# Single-residue swaps in a minibinder against hemoglobin

Target, hemoglobin: MAEDQSLYAEIGGQDAVEAVVDDFYDRVLDDPLLEPYFEDTEMQELFAHQVQFVSAVAGGPVEYDGDDMEEAHEGMGITDEAFDRVADYLAEAMRENGVPEADIEAVIDDVAALRDDVVMV

Starting minibinder: RKVTKEELIEFIKENIKILEKMSKKEREKFLEDMRKEIKRMAGQPNIMMILLIFYMILVFVNVLLNH

Backbone model:
Amino acid sequence: MAEDQSLYAEIGGQDAVEAVVDDFYDRVLDDPLLEPYFEDTEMQELFAHQVQFVSAVAGGPVEYDGDDMEEAHEGMGITDEAFDRVADYLAEAMRENGVPEADIEAVIDDVAALRDDVVMV
Amino acid sequence: RKVTKEELIEFIKENIKILEKMSKKEREKFLEDMRKEIKRMAGQPNIMMILLIFYMILVFVNVLLNH
Repeated sequence: MAEDQSLYAEIGGQDAVEAVVDDFYDRVLDDPLLEPYFEDTEMQELFAHQVQFVSAVAGGPVEYDGDDMEEAHEGMGITDEAFDRVADYLAEAMRENGVPEADIEAVIDDVAALRDDVVMV
Repeated sequence: RKVTKEELIEFIKENIKILEKMSKKEREKFLEDMRKEIKRMAGQPNIMMILLIFYMILVFVNVLLNH
């Protein structure tokens, strides 16, 4: 019999991830450099993104179509410092909640690849 | 209005459940689509930041599921 034992299941699944996320959000929202990013955000815009991705994967009535949503946006992204702090807070939250260092490194390496796409001069 | 911690948690919880049911290939596609969307949010740093932190959390879940 095949047994599928992921680290996700072993640490407690969604509950364990939520503990990390709870710690992470506390660190982010308490940082005066990061907190302002959360002041003027429209929650309906966030829900629209979720609906688009869920519908595309689940085969629902609305399909995700990146071509229809492609727009050239010019302007400033987030700062290098903001990116670094967020990445550091996630690593700290993962570490404080018992995630092995090798897995933390894998997450941070993947995230770091996005830096050049989100940080603009 | 300021986004609350509780709103952020509730939003990500649904995405975590969706990833749990996906194959590895499906998760990689989902994450690739999120990266594209984050790039499209240039000029809207508040939304970009929130999508970035969601992406980072989902990468974390994906790493755990792959391990």

All structures and outcomes described here were predicted computationally, and none was tested by experiment.

1. The first mutant changed binder Met41 to His, and computed binding stayed level with the starting design, which served as the reference. Met41, in helix 2, had rested against target His49, whereas the less flexible histidine found no steady partner. The methionine contact therefore seemed to contribute little, and the swap was not kept.

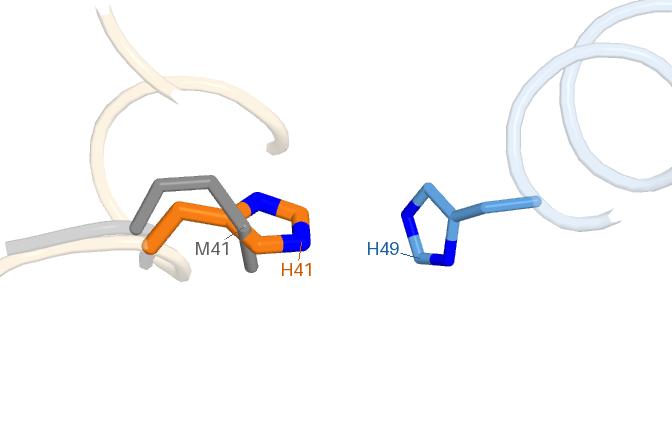
Binder Met41 to His, with the old side chain in gray, the new one in orange and target His49 in blue. Throughout, dashed lines are the polar contacts of just the one model drawn; only those that persist from model to model count as bonds in the text.

2. Swapping Ile50 to Val in binder helix 3 was predicted to neither strengthen nor weaken binding. Valine, shorter by one carbon, still lay against target Phe38 and Leu46 but no longer reached Thr41. Keeping the hydrophobic partners was apparently enough, and the reference remained the same.

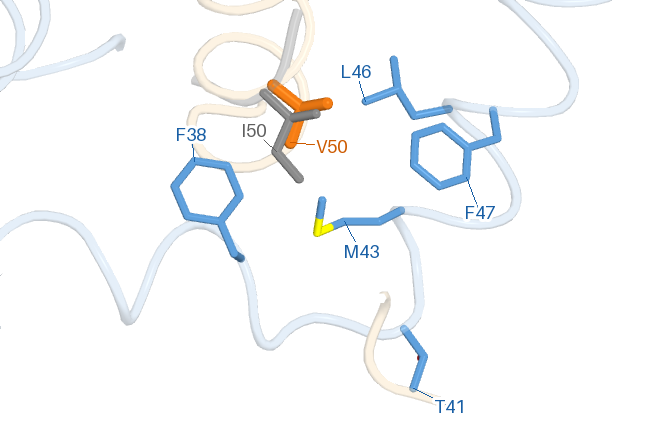
Binder Ile50 to Val among target Phe38, Thr41, Met43, Leu46 and Phe47.

3. With Ala42 to Gly, in the loop after binder helix 2, the mutant ranked alongside the reference. Alanine had only grazed target Met120, and glycine made similarly faint contact with target Met76. The methyl group probably had little packing to lose. Alanine was retained.

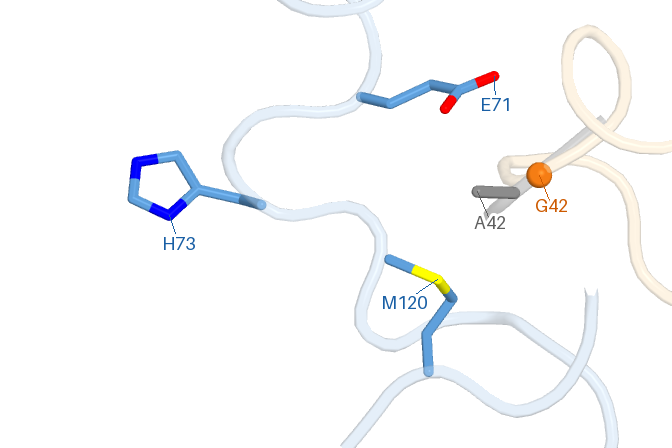
Binder Ala42 to Gly near target Glu71, His73 and Met120.

4. Changing Ile16 to Met in binder helix 1 was expected to leave affinity much as it was. The longer side chain kept the contact with target Gln14 and extended to Tyr8 and Val17. Elsewhere, the backbone hydrogen bond between binder Val3 and target Phe38 disappeared, so gains and losses may have cancelled. The swap was set aside.

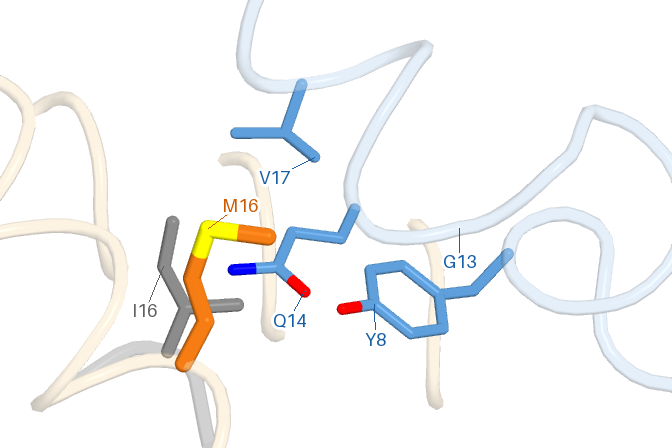
Binder Ile16 to Met beside target Tyr8, Gln14 and Val17.

5. Computed binding held steady when Asp33 to Ser was made in binder helix 2. Both side chains sat against target Phe53, which suggested that this contact did not depend on a negative charge. New contacts elsewhere, including binder Asn15 with target Gln50, brought no evident advantage, and aspartate stayed.

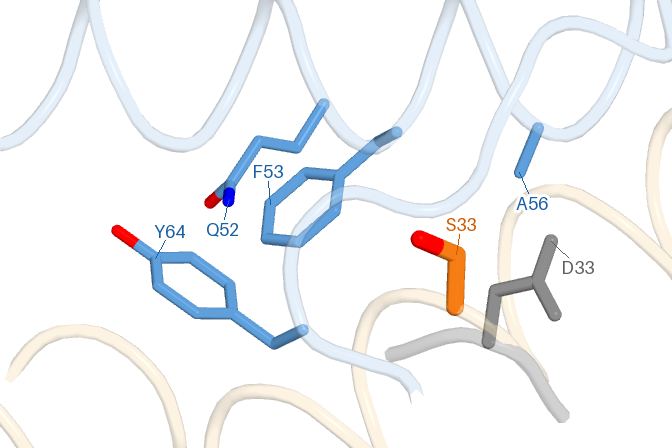
Binder Asp33 to Ser with target Gln52, Phe53, Ala56 and Tyr64.

6. The mutant carrying Glu20 to Tyr in binder helix 1 ranked about the same as the reference. Glutamate had formed a hydrogen bond with target Tyr8. The new ring still touched that residue but bonded to target Gln14 instead. One polar interaction had in effect replaced another, a plausible reason for the tie, and the swap was not adopted.

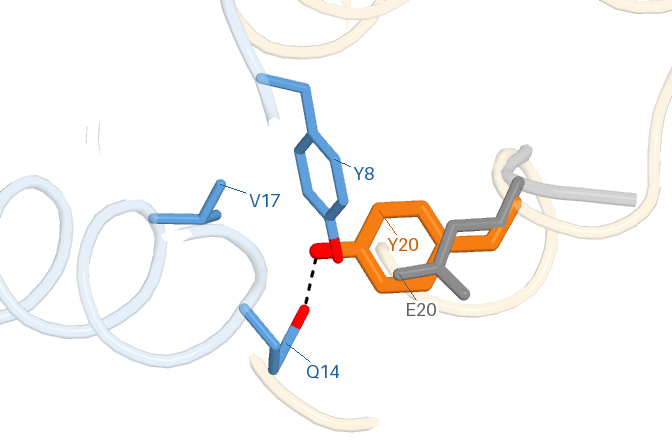
Binder Glu20 to Tyr next to target Tyr8, Gln14 and Val17.

7. Lys39 to Arg, in binder helix 2, was predicted to have little effect on binding. Lysine had lain against target Asp117, and arginine added a salt bridge to that contact. Charged groups give up favorable interactions with water when they pair, which may explain the lack of benefit. The reference kept its lysine.

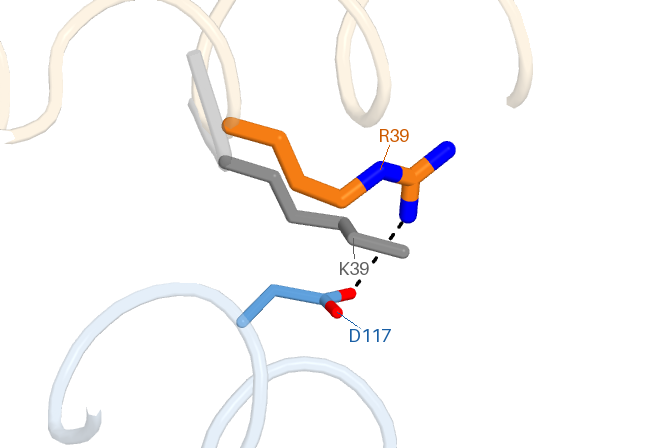
Binder Lys39 to Arg opposite target Asp117.

8. No appreciable change in affinity was expected from Phe30 to Leu, also in binder helix 2. The aromatic ring had covered target Phe53 and Val57, while leucine settled against Val54 and Val57. This nonpolar patch appeared to accept either hydrophobic shape, and the starting design remained the reference.

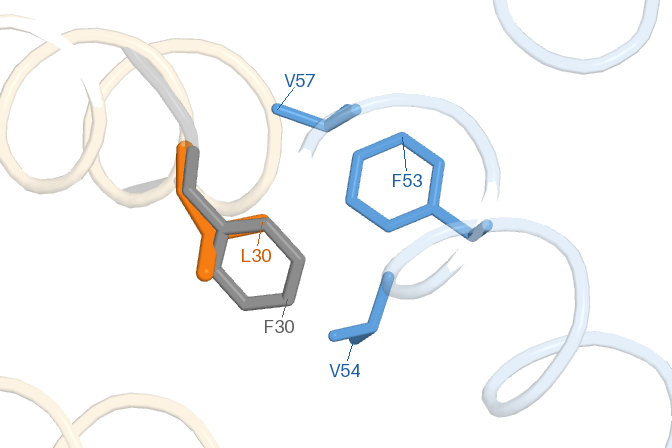
Binder Phe30 to Leu against target Phe53, Val54 and Val57.

9. At the binder's N-terminus, Arg1 to Ser was predicted to strengthen binding. Arginine had only brushed the target from Phe38 to Thr41, and serine was just as loosely associated with target Glu39, Thr41 and Glu42. Binder Phe11 gained packing against target Met43, but the contacts did not clearly explain the result. This mutant became the reference.

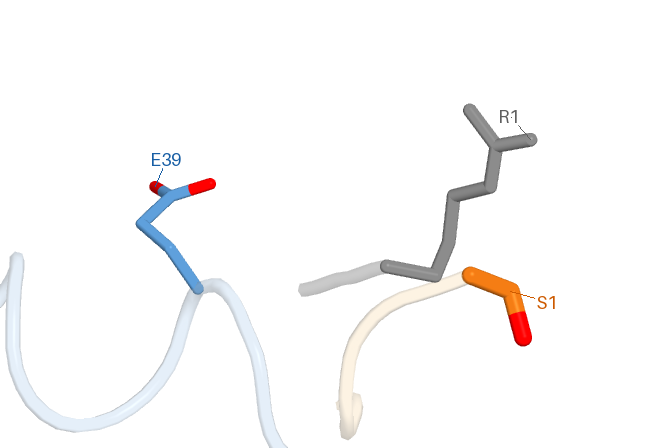
Binder Arg1 to Ser near target Glu39.

10. On the Ser1 background, Met56 to Ala in binder helix 3 left computed binding essentially unchanged. Methionine had reached into a hydrophobic pocket lined by target Val86, Ala87, Leu90 and Val111, of which alanine touched only Val111. So much lost packing would ordinarily carry a cost, and the contacts gave no clear reason for the tolerance. Methionine was retained.

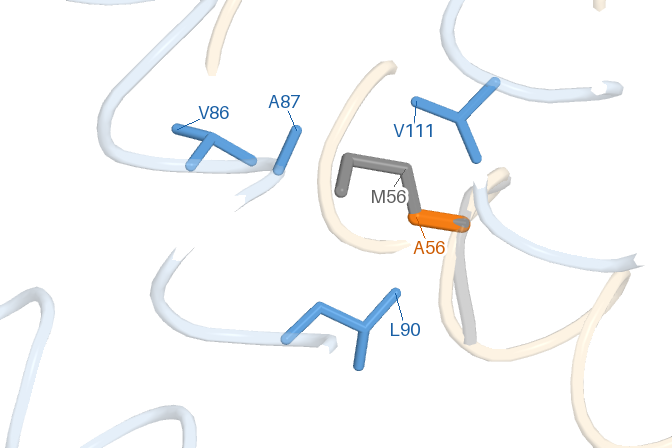
Binder Met56 to Ala among target Val86, Ala87, Leu90 and Val111.

11. Swapping Ile12 to Met in binder helix 1 gave a mutant that ranked level with the reference. Isoleucine had scarcely reached target Val21, and methionine made no lasting contact with the target. A longer nonpolar chain apparently found nothing useful here, and it was not carried forward.

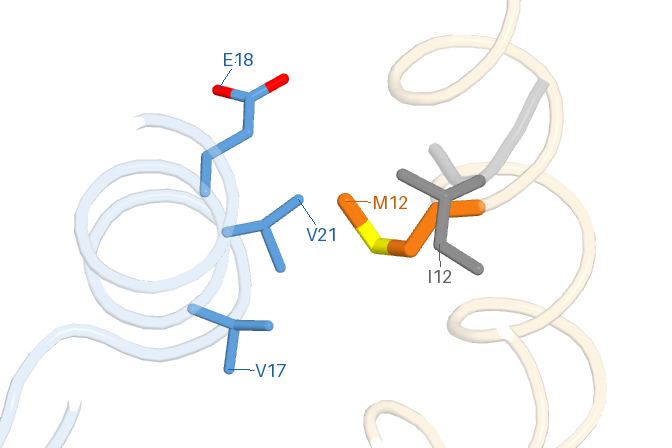
Binder Ile12 to Met near target Val17, Glu18 and Val21.

12. Ala42 to Val, in the binder loop between helices 2 and 3, was expected to neither enhance nor reduce affinity. In the current reference, alanine skimmed target His73, Met76 and Met120, whereas valine packed against His73. Together with the glycine mutant, this suggested a position indifferent to modest changes in size. Alanine again stayed.

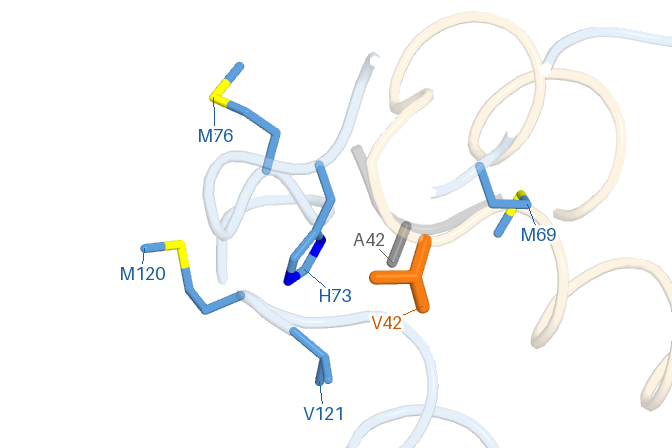
Binder Ala42 to Val with target Met69, His73, Met76 and Met120.

13. With Ile12 to Thr in binder helix 1, computed binding went up. Where isoleucine had made only glancing contact with target Val21, threonine packed against it and formed a hydrogen bond to target Tyr25. Threonine is branched like isoleucine but carries a hydroxyl, which both isoleucine and methionine lack, so the new bond was a likely source of the gain. The swap joined Ser1 in the reference.

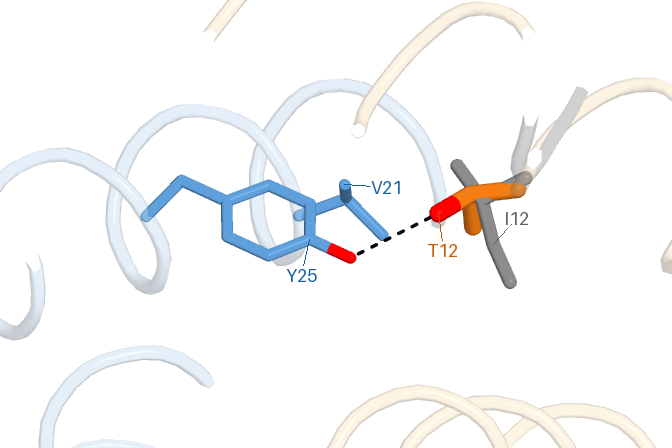
Binder Ile12 to Thr beside target Val21 and Tyr25.

14. Changing Ile53 to Leu in binder helix 3 was predicted to leave binding about the same. Leucine preserved the contacts with target Phe24, Tyr25 and Phe38 and also reached Val28 and Val86. Either isomer probably filled this largely aromatic pocket adequately, so the reference kept isoleucine.

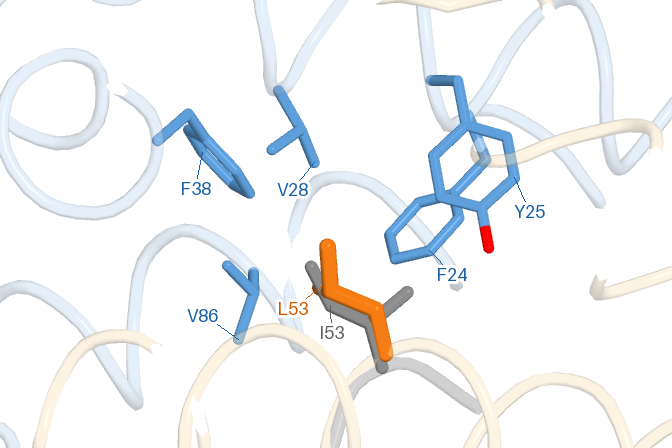
Binder Ile53 to Leu among target Phe24, Tyr25, Val28, Phe38 and Val86.

15. The mutant with Arg40 to Lys in binder helix 2 ranked no better or worse than the reference. Arginine had leaned on target Met69, while the lysine residue made a hydrogen bond involving the backbone with target His73. The charge was conserved, and the exchanged contacts were perhaps of similar value. The swap was not kept.

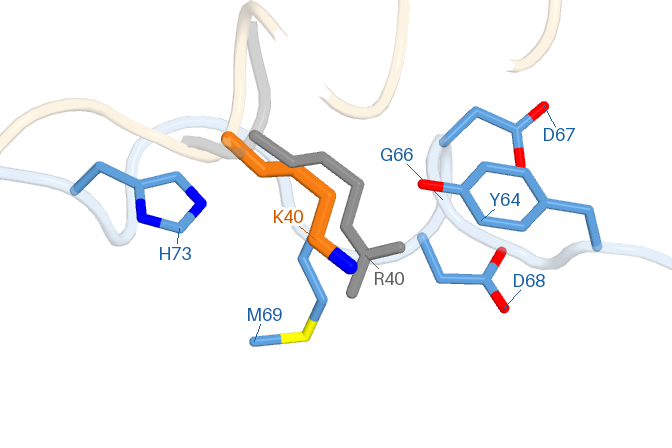
Binder Arg40 to Lys near target Tyr64, Asp68, Met69 and His73.

16. Phe54 to Leu, in binder helix 3, was predicted to boost binding. Neither side chain engaged the target closely: phenylalanine grazed Tyr25 and Met43, and leucine grazed Gln50. Elsewhere, binder Val3, Glu10 and Phe11 gained contacts with target Phe38, Phe47 and Leu46, respectively, although binder Lys2 and Met22 lost some packing. The smaller side chain may have acted indirectly, letting helix 1 settle against the target. This mutant became the reference.

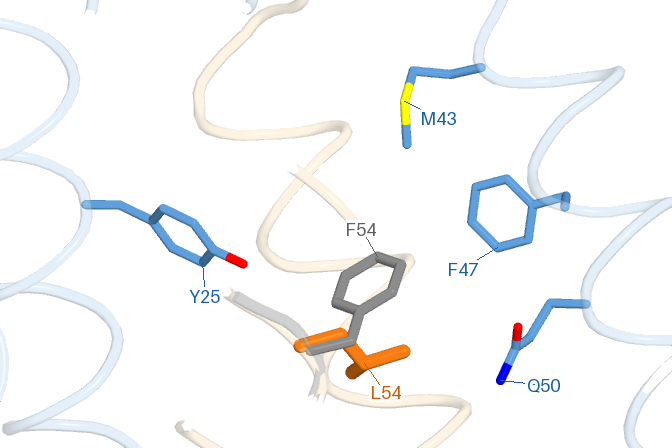
Binder Phe54 to Leu with target Tyr25, Met43, Phe47 and Gln50.

The best design overall combined Arg1 to Ser, Ile12 to Thr and Phe54 to Leu. It ranked far better than the starting design, and its interface was modelled with confidence.

Final minibinder: SKVTKEELIEFTKENIKILEKMSKKEREKFLEDMRKEIKRMAGQPNIMMILLILYMILVFVNVLLNH

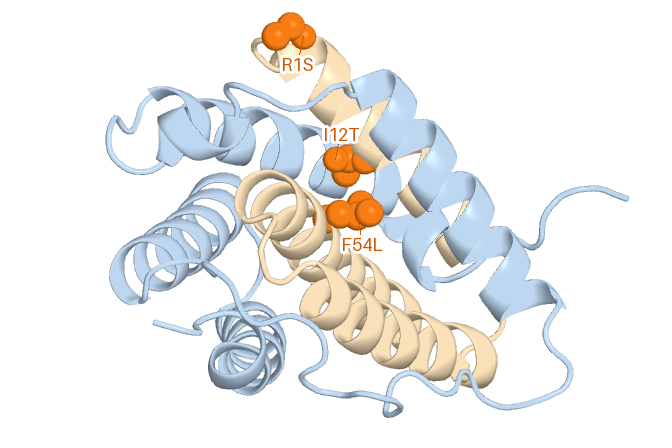
The final complex, with the target in pale blue, the binder in pale orange and binder Ser1, Thr12 and Leu54 as orange spheres.

Against this target, the predictions favored a long hydrophobic face on binder helix 3. Binder Met49, Ile50, Ile53 and Ile57 covered the target's aromatic cluster of Phe24, Tyr25, Tyr37 and Phe38, while binder Leu52, Met56 and Phe60 met nonpolar surface that included target Phe83, Leu90 and Val107. From the other helices, binder Leu8 packed against target Tyr25 and Phe38, binder Phe11 against target Leu46 and Phe47, and binder Phe30 against target Phe53 and Val57. Other nonpolar side chains were tolerated at binder positions 30, 50, 53 and 56, and the roles of the rest were inferred from contacts alone.

Polar pairs bordered this core. Binder Lys2, Lys5, Lys13 and Lys39 formed salt bridges with the target's acidic residues, and binder Glu20, Glu37 and Tyr55 formed hydrogen bonds with target Tyr8, His49 and Asp110, respectively.

Within that frame, the predictions favored a small hydroxyl-bearing side chain at binder position 12, within reach of target Tyr25, along with serine at position 1 and leucine at position 54. No swap was predicted to plainly diminish binding, so the choices to avoid were those that had been outranked: purely nonpolar isoleucine or methionine at 12, arginine at 1 and phenylalanine at 54. Extra contacts alone were a poor guide, since adding them at binder positions 16, 39, 42 and 53 left computed binding about where it had been.